Student: The target is a DUF1064 domain-containing protein from Parasutterella.

Target sequence: MNKTETAFAAMLETRKRSGEIVDYWFEAVSFKIADNQCRYTPDFLVLLNDMSLVVFEVKGSFRIIADDAKVKCKVFSSKYPLQLYIVAPRPKKVGAGWECLSYTDEQPPINLN

Starting binder: MGELKYENKKLAIYYDNGKLKKVKKVSDPNPYVITIKEPSEDKLEGLSRKFFRLAFFIDEPEKYFDIEIKESPDGKTLTLIATLLKN

Backbone model:
Amino acid sequence: MNKTETAFAAMLETRKRSGEIVDYWFEAVSFKIADNQCRYTPDFLVLLNDMSLVVFEVKGSFRIIADDAKVKCKVFSSKYPLQLYIVAPRPKKVGAGWECLSYTDEQPPINLN
Amino acid sequence: MGELKYENKKLAIYYDNGKLKKVKKVSDPNPYVITIKEPSEDKLEGLSRKFFRLAFFIDEPEKYFDIEIKESPDGKTLTLIATLLKN
Repeated sequence: MNKTETAFAAMLETRKRSGEIVDYWFEAVSFKIADNQCRYTPDFLVLLNDMSLVVFEVKGSFRIIADDAKVKCKVFSSKYPLQLYIVAPRPKKVGAGWECLSYTDEQPPINLN
Repeated sequence: MGELKYENKKLAIYYDNGKLKKVKKVSDPNPYVITIKEPSEDKLEGLSRKFFRLAFFIDEPEKYFDIEIKESPDGKTLTLIATLLKN
């Protein structure tokens, strides 16, 4: 777990203790997205209070996302019924919290501030 | 007319008299292959046997999916393979 992932995990732990989410897991589940051992492991799986599951991919910056990572996230979002959110830390001048991207234009179900 | 049981941007599941009638918005839903790393009682309760209840709000997933569960030879992973039934 890198520094950015550790910071997001700390935020998720706070949300779990406050009851905003039920639970979360780091790199706990792998999904097949294509033949020839093409799999996607999201950084976090989160169980929400409405008993639905969502996944988060944590990046240090939206400007530095490898092409193969973008492809895997897009294929996963197309194939599996779980919502995927890509998050990166907000620039310091904007404030604390996380910026969010979704390939399905769905707003994140948790407070990222 | 079927009863909408669950809907998000990827999936809409309709029931008629307790039977699945429609699953839409997935481009290629079959098979779903999901591997749980380092299974524990806590993960299994949250993810494995109940994955479809948590992801699809389906109480009896075996009515709608052919489900195969495989444990790795070393016991370190559990793989769920789910194929939507054509009923």

Tutor: All structures and binding effects here are computed predictions, and none has been measured.

Student: What happens in the first trial, with Y32H, I34K and L54N in the binder?

Tutor: On the binder's fourth strand, Tyr32 rests against target Lys79 and Tyr80, and Ile34 against target Phe31 and Tyr80. Leu54, in its first helix, grazes target Ser52. The substitutions are predicted to impair binding severely, leaving no reliable pose. A charge beside those aromatic rings may be costly, though the three effects cannot be separated.

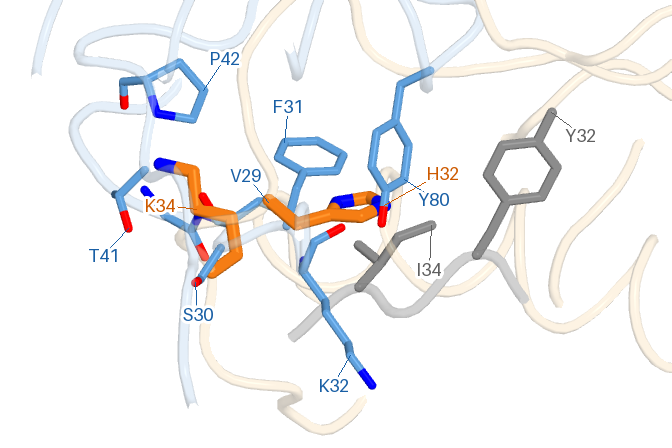
I34K and Y32H near target Phe31 and Tyr80, with old side chains gray, new ones orange and target residues blue. These views use one predicted model apiece and draw its polar contacts as dashes; the text counts only contacts that most of the models share.

Student: What about T35I with L54G?

Tutor: Thr35, on the fourth strand, pairs with the backbone of target Ser30 and hydrogen-bonds to target Arg39, while binder Leu54 skims the surface. This pair is expected to help, and becomes the working design. Ile35 keeps the backbone bond and packs against both target residues. Gly54 makes backbone hydrogen bonds with target Met51 and Leu53, perhaps because losing the side chain allows a closer approach.

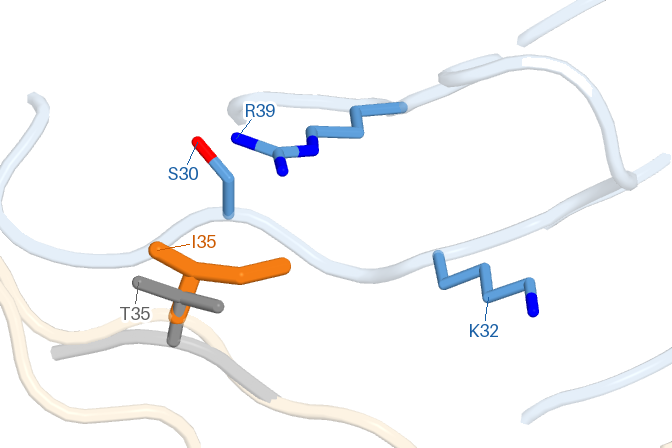
T35I with target Ser30, Lys32 and Arg39.

Student: And V23E, K37T and D66S?

Tutor: Binder Lys37, further along that strand, pairs with the backbone of target Ala28; Val23 and Asp66 have no lasting target contact. The set is expected to hurt badly, and no dependable pose emerges. Threonine could make the same backbone bond, so the contacts don't explain this.

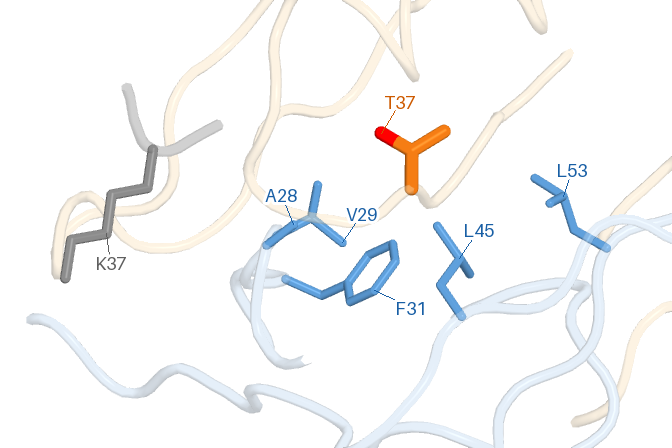
K37T superposed near target Ala28 and Val29.

Student: How do V33T, F51V and F57Q fare?

Tutor: Binder Val33 lies against target Lys32, and its backbone bonds to that residue and target Tyr80. Helix residue Phe51 brushes target Phe31 and Leu53, and loop residue Phe57 touches target Ser52. The trial is predicted to impair binding. Thr33 and Gln57 retain the contacts and Val51 packs on target Leu53, but binder Ile34 loses target Val29. Reduced hydrophobic surface may be responsible.

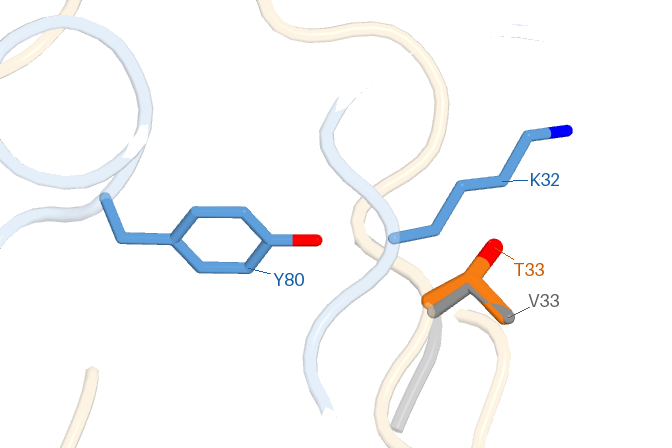
V33T beside target Lys32 and Tyr80.

Student: What do Y32F, I36L and F56V do?

Tutor: Binder Tyr32 leans on target Tyr80, Ile36 lightly touches target Ala28 and Val29, and Phe56, in the helix, covers target Pro81. Mild as they look, the substitutions are expected to hurt greatly, with no trustworthy pose. The missing hydroxyl, altered branching or lost ring could each matter.

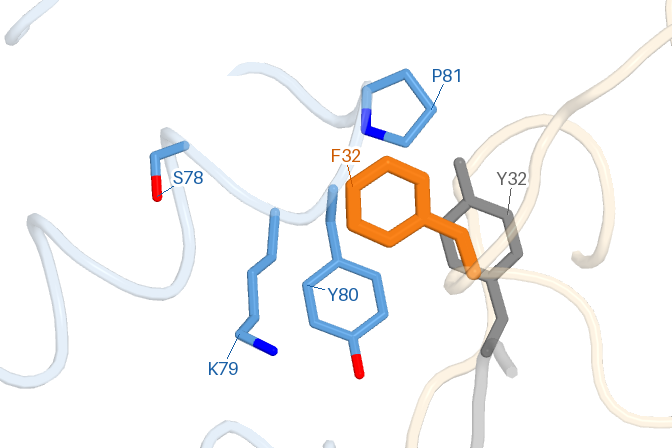
Y32F near target Lys79, Tyr80 and Pro81.

Student: Suppose we take I35L, G54H and F56Y?

Tutor: Binder Ile35 packs against target Ser30 and Arg39, Gly54 bonds to the backbones of target Met51 and Leu53, and Phe56 meets target Pro81. This trio is predicted to impair binding sharply, and its placement is uncertain. Leucine favors strands less than isoleucine does, and histidine adds bulk at a close approach; either might contribute.

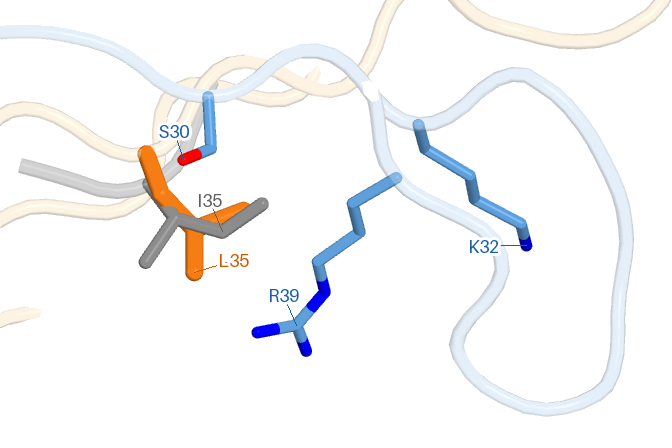
I35L with target Ser30 and Arg39.

Student: What of F51V, R53Y and F57T?

Tutor: Binder Phe51 grazes target Phe31 and Leu53, its helix neighbor Arg53 grazes target Met51, and Phe57 rests on target Ser52. The changes are expected to hurt considerably, giving no credible pose. Both trials removing these phenylalanines fare poorly, so the rings may support the interface or the binder's fold.

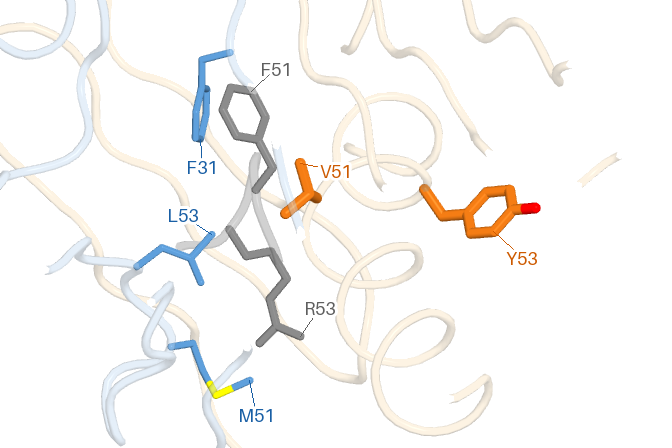
F51V and R53Y near target Phe31, Met51 and Leu53.

Student: How about P29A, I34T and A55G?

Tutor: The binder's loop residue Pro29 has no regular partner. Ile34 sits against target Val29 and Phe31, and Ala55 against target Pro81 and Leu82. The trial is predicted to impair binding heavily, without a settled pose. Threonine, like lysine earlier, puts polarity on a hydrophobic patch, and glycine may loosen the helix.

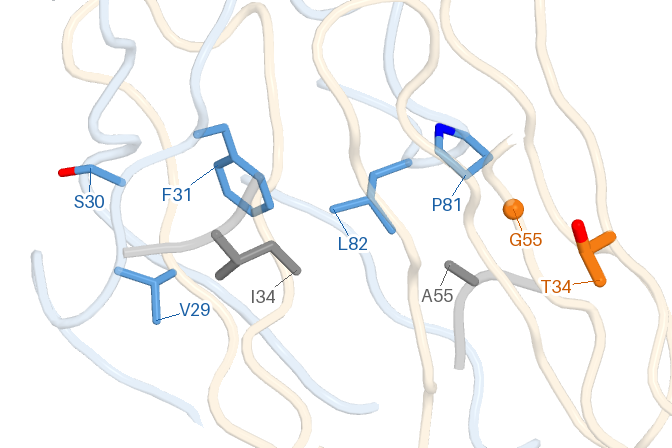
I34T and A55G superposed near target Val29, Phe31, Pro81 and Leu82.

Student: What follows from P31D with K37T?

Tutor: Binder Pro31, in the loop before the fourth strand, has no steady contact, and Lys37 pairs with target Ala28. The pair is expected to hurt a great deal, and yields no reliable pose. K37T recurs, but removing a proline could also disturb the loop.

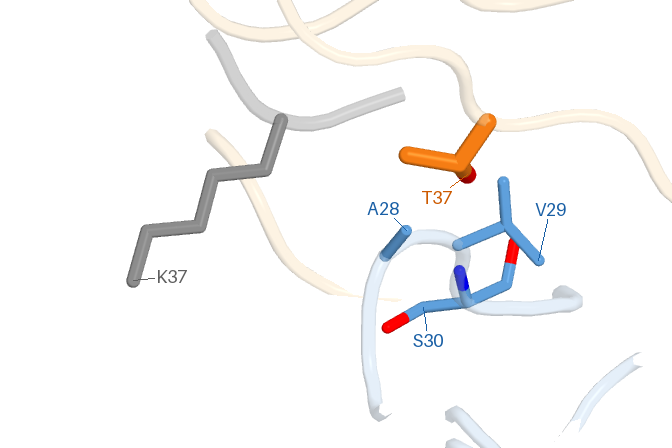
K37T superposed near target Ala28, Val29 and Ser30.

Student: And K25P with K37T?

Tutor: Binder Lys25, on the third strand, makes no lasting contact, while Lys37 has its backbone bond to target Ala28. Together they are predicted to impair binding severely, with the pose again unresolved. Suspicion falls on their common substitution with those earlier trials, K37T, though proline can also disrupt a strand.

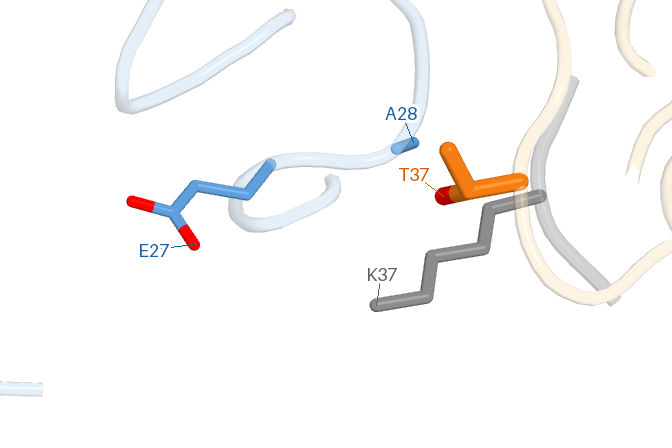
K37T beside target Glu27 and Ala28.

Student: What do K10A, I35V and L47F give?

Tutor: Binder Lys10 now has no consistent partner, Ile35 lies on target Ser30 and Arg39, and the binder's helix residue Leu47 touches target Val29. These are expected to hurt. Ala10 stays clear and Phe47 still meets target Val29. Val35 keeps its backbone bond and target Arg39 but stops packing on target Ser30, suggesting that isoleucine's extra carbon is useful.

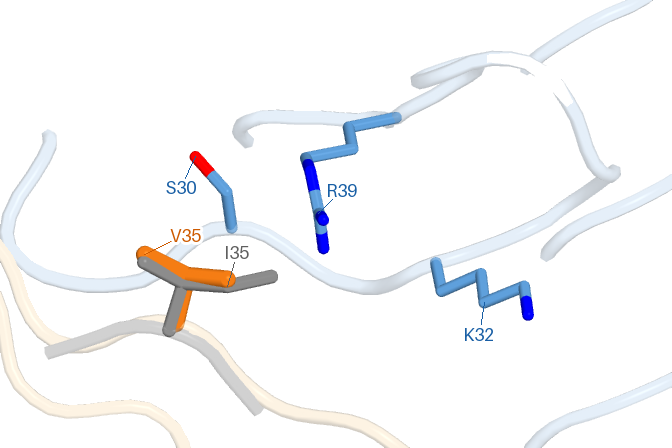
I35V with target Ser30, Lys32 and Arg39.

Student: What if V23E, K25P and D66S are combined?

Tutor: None of these binder positions, on the third and fifth strands, touches the target steadily. The combination is predicted to improve binding and becomes the working design. Pro25 just brushes target Ser78, but binder Lys22 now hydrogen-bonds to the backbone of target Pro81, and Lys24 to those of target Ser77 and Tyr80. The third strand may be better positioned. All three substitutions previously accompanied K37T, which further implicates it.

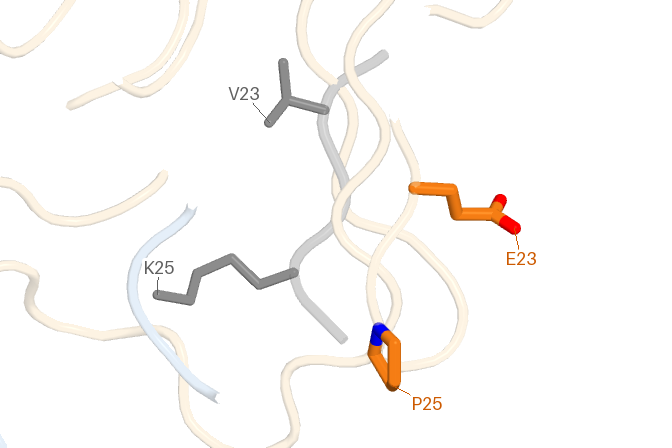
K25P and V23E, with no target residue close enough to be drawn.

Student: How do P31D, K37T and E41L turn out?

Tutor: Binder Pro31 now skims target Lys79, Lys37 both pairs with and packs against target Ala28, and Glu41, in the first helix, has no stable contact. The set is expected to hurt badly, leaving no convincing pose. Threonine might fit poorly at this end of the strand, although it never appears alone.

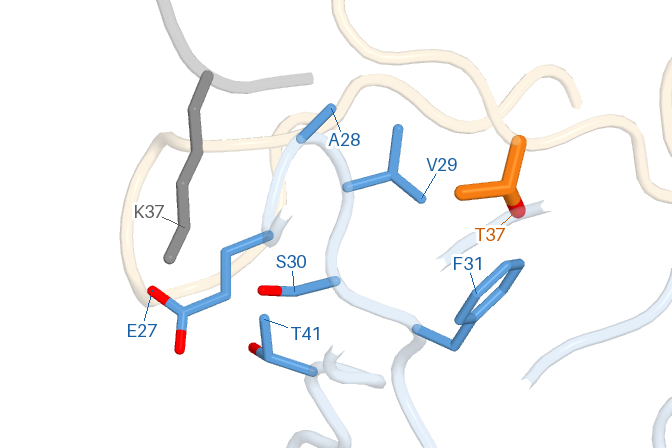
K37T superposed near target Glu27, Ala28 and Val29.

Student: What about L47E with A55Y?

Tutor: Binder Leu47 now rests on target Trp25, and Ala55 nestles against target Pro81 and Leu82. The pair is predicted to impair binding greatly, and no firm pose results. Tyrosine may overfill alanine's space, while glutamate brings charge to a hydrophobic contact.

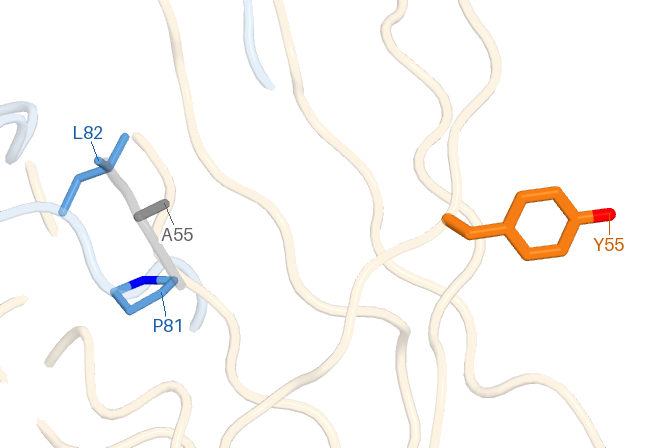
A55Y superposed near target Pro81 and Leu82.

Student: And K9G, P31D and E41L?

Tutor: Binder Pro31 grazes target Lys79; Lys9, in a loop, and Glu41 have no steady partners. This trial is expected to help substantially and becomes the working design. Asp31 packs against target Lys32 and forms a salt bridge with it, despite the like charge of nearby target Asp35. Gly9 and Leu41 stay out of contact, while binder Ile13 and Lys22 gain packing on target Pro81. The salt bridge is a plausible cause, but is not isolated. Compared with the earlier P31D and E41L trial, this one keeps Lys37 and adds K9G.

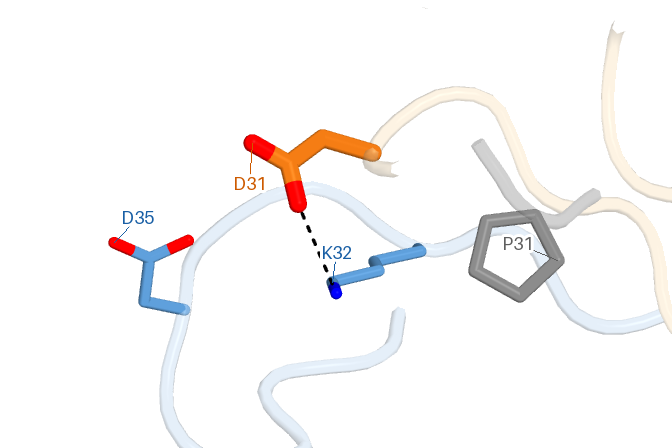
P31D with target Lys32 and Asp35.

Student: What happens with I36Y and G54L?

Tutor: Binder Ile36 packs on target Val29, and Gly54 now only skims target Met51, Ser52 and Leu53. The pair is predicted to impair binding. Tyr36 keeps its partner and Leu54 reaches target Leu47, Met51 and Leu53, but binder Phe51 trades target Val29 for Leu45, and Ala55 loses target Leu82. The added bulk may displace the helix.

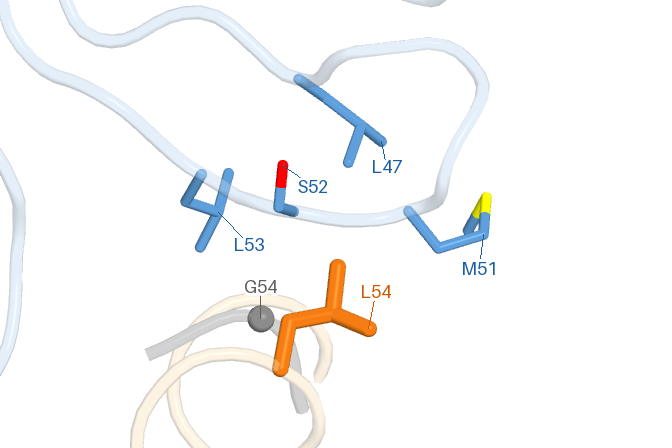
G54L among target Leu47, Met51, Ser52 and Leu53.

Student: How do D31Y, L47F and G54H compare?

Tutor: Binder Asp31 has its salt bridge to target Lys32, Leu47 lies on target Trp25, and Gly54 sits lightly beside target Met51 through Leu53. The trio is expected to hurt severely. His54 packs and hydrogen-bonds there, but Phe47 loses steady contact and binder Lys50 leaves target Trp25 and Leu47. Tyr31 gives up the salt bridge for a backbone hydrogen bond to target Lys79. These losses probably outweigh the new contacts.

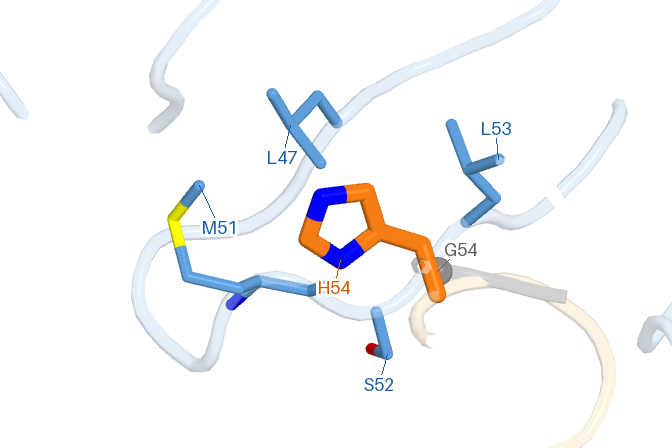
G54H among target Leu47, Met51, Ser52 and Leu53.

Student: What about I13V with L47E?

Tutor: Binder Ile13, on the second strand, touches target Pro81, and Leu47 covers target Trp25. These substitutions are predicted to impair binding. Val13 keeps its contact and Glu47 hydrogen-bonds to the tryptophan, while packing elsewhere loosens, including binder Ile34 against target Tyr80. A hydrogen bond may be a poor exchange for leucine's nonpolar fit.

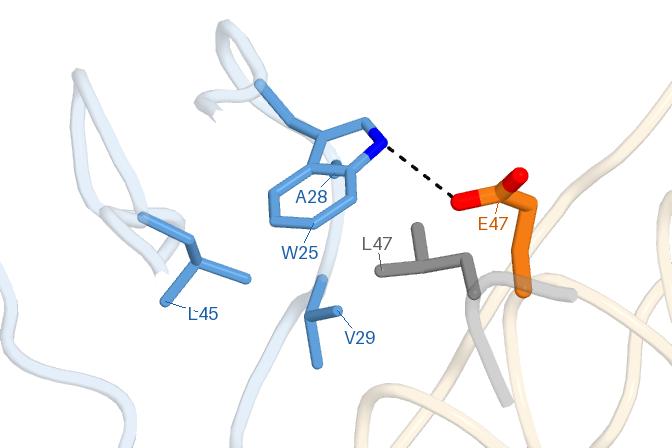
L47E near target Trp25, Val29 and Leu45.

Student: And V33E, E38S and K50F?

Tutor: Binder Val33 packs on target Lys32, with backbone bonds to it and target Tyr80. Glu38 brushes target Trp25, and Lys50, in the helix, lies across target Trp25 and Leu47. Binding is predicted to stay about the same, so the working design stands. Glu33 keeps valine's contacts and adds a salt bridge to target Arg39. However, Ser38 and Phe50 lose the tryptophan, and binder Ile35 stops packing on target Ser30, so gains and losses may cancel.

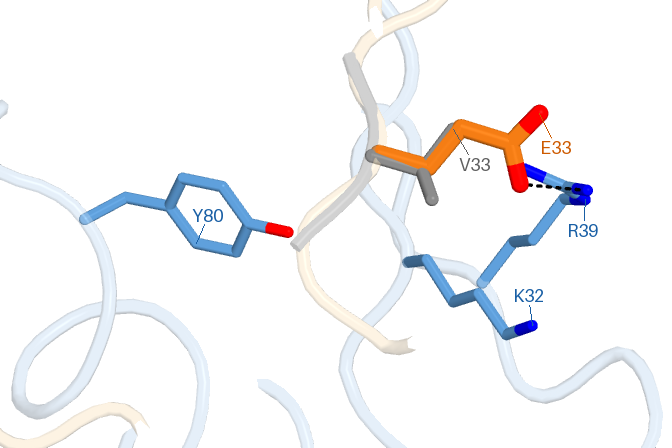
V33E with target Lys32, Arg39 and Tyr80.

Student: Which design is best overall?

Tutor: It carries T35I and L54G, then V23E, K25P and D66S, then K9G, P31D and E41L. It is predicted to bind far better than the start, with a confidently modelled interface.

Final binder: MGELKYENGKLAIYYDNGKLKKEKPVSDPNDYVIIIKEPSLDKLEGLSRKFFRGAFFIDEPEKYFSIEIKESPDGKTLTLIATLLKN

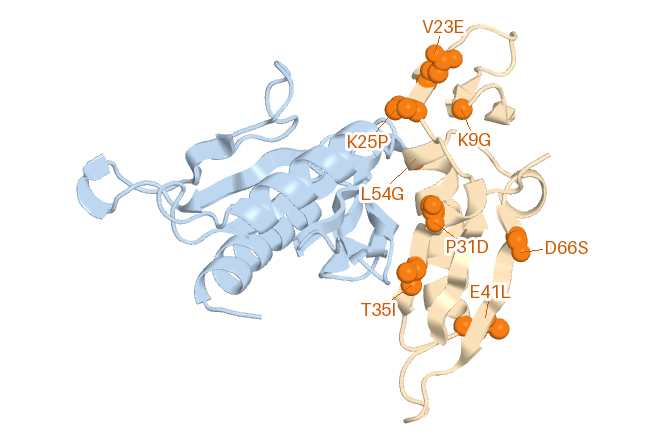
The final complex, with the target pale blue, the binder pale orange and side chains that differ from the start as orange spheres.

Student: What does this target want from a binder?

Tutor: The predictions favor a strand whose backbone pairs with target Lys32, Ser30 and Ala28 through binder positions 33, 35 and 37. Along it, they favor Tyr32 against target Lys79 and Tyr80, and branched hydrophobic side chains: Ile34 on target Phe31 and Tyr80, Ile35 on target Ser30 and Arg39, and Ile36 on target Val29. An acidic residue at binder position 31 complements target Lys32.

The helix is best modelled with Leu47 and Lys50 on target Trp25, aromatic Phe51 on target Val29, Phe31, Leu53 and Leu82, and Phe56 on target Pro81, with small Gly54 and Ala55 between them. Binder Ile13, Lys22 and Lys24 also gather around target Pro81.

Since substitutions always come in groups, individual preferences remain inferences. Still, the predictions argue against threonine at binder position 37, polar side chains at 34, glutamate or phenylalanine at 47, shrinking the phenylalanines at 51, 56 and 57, and bulk at 54 or 55.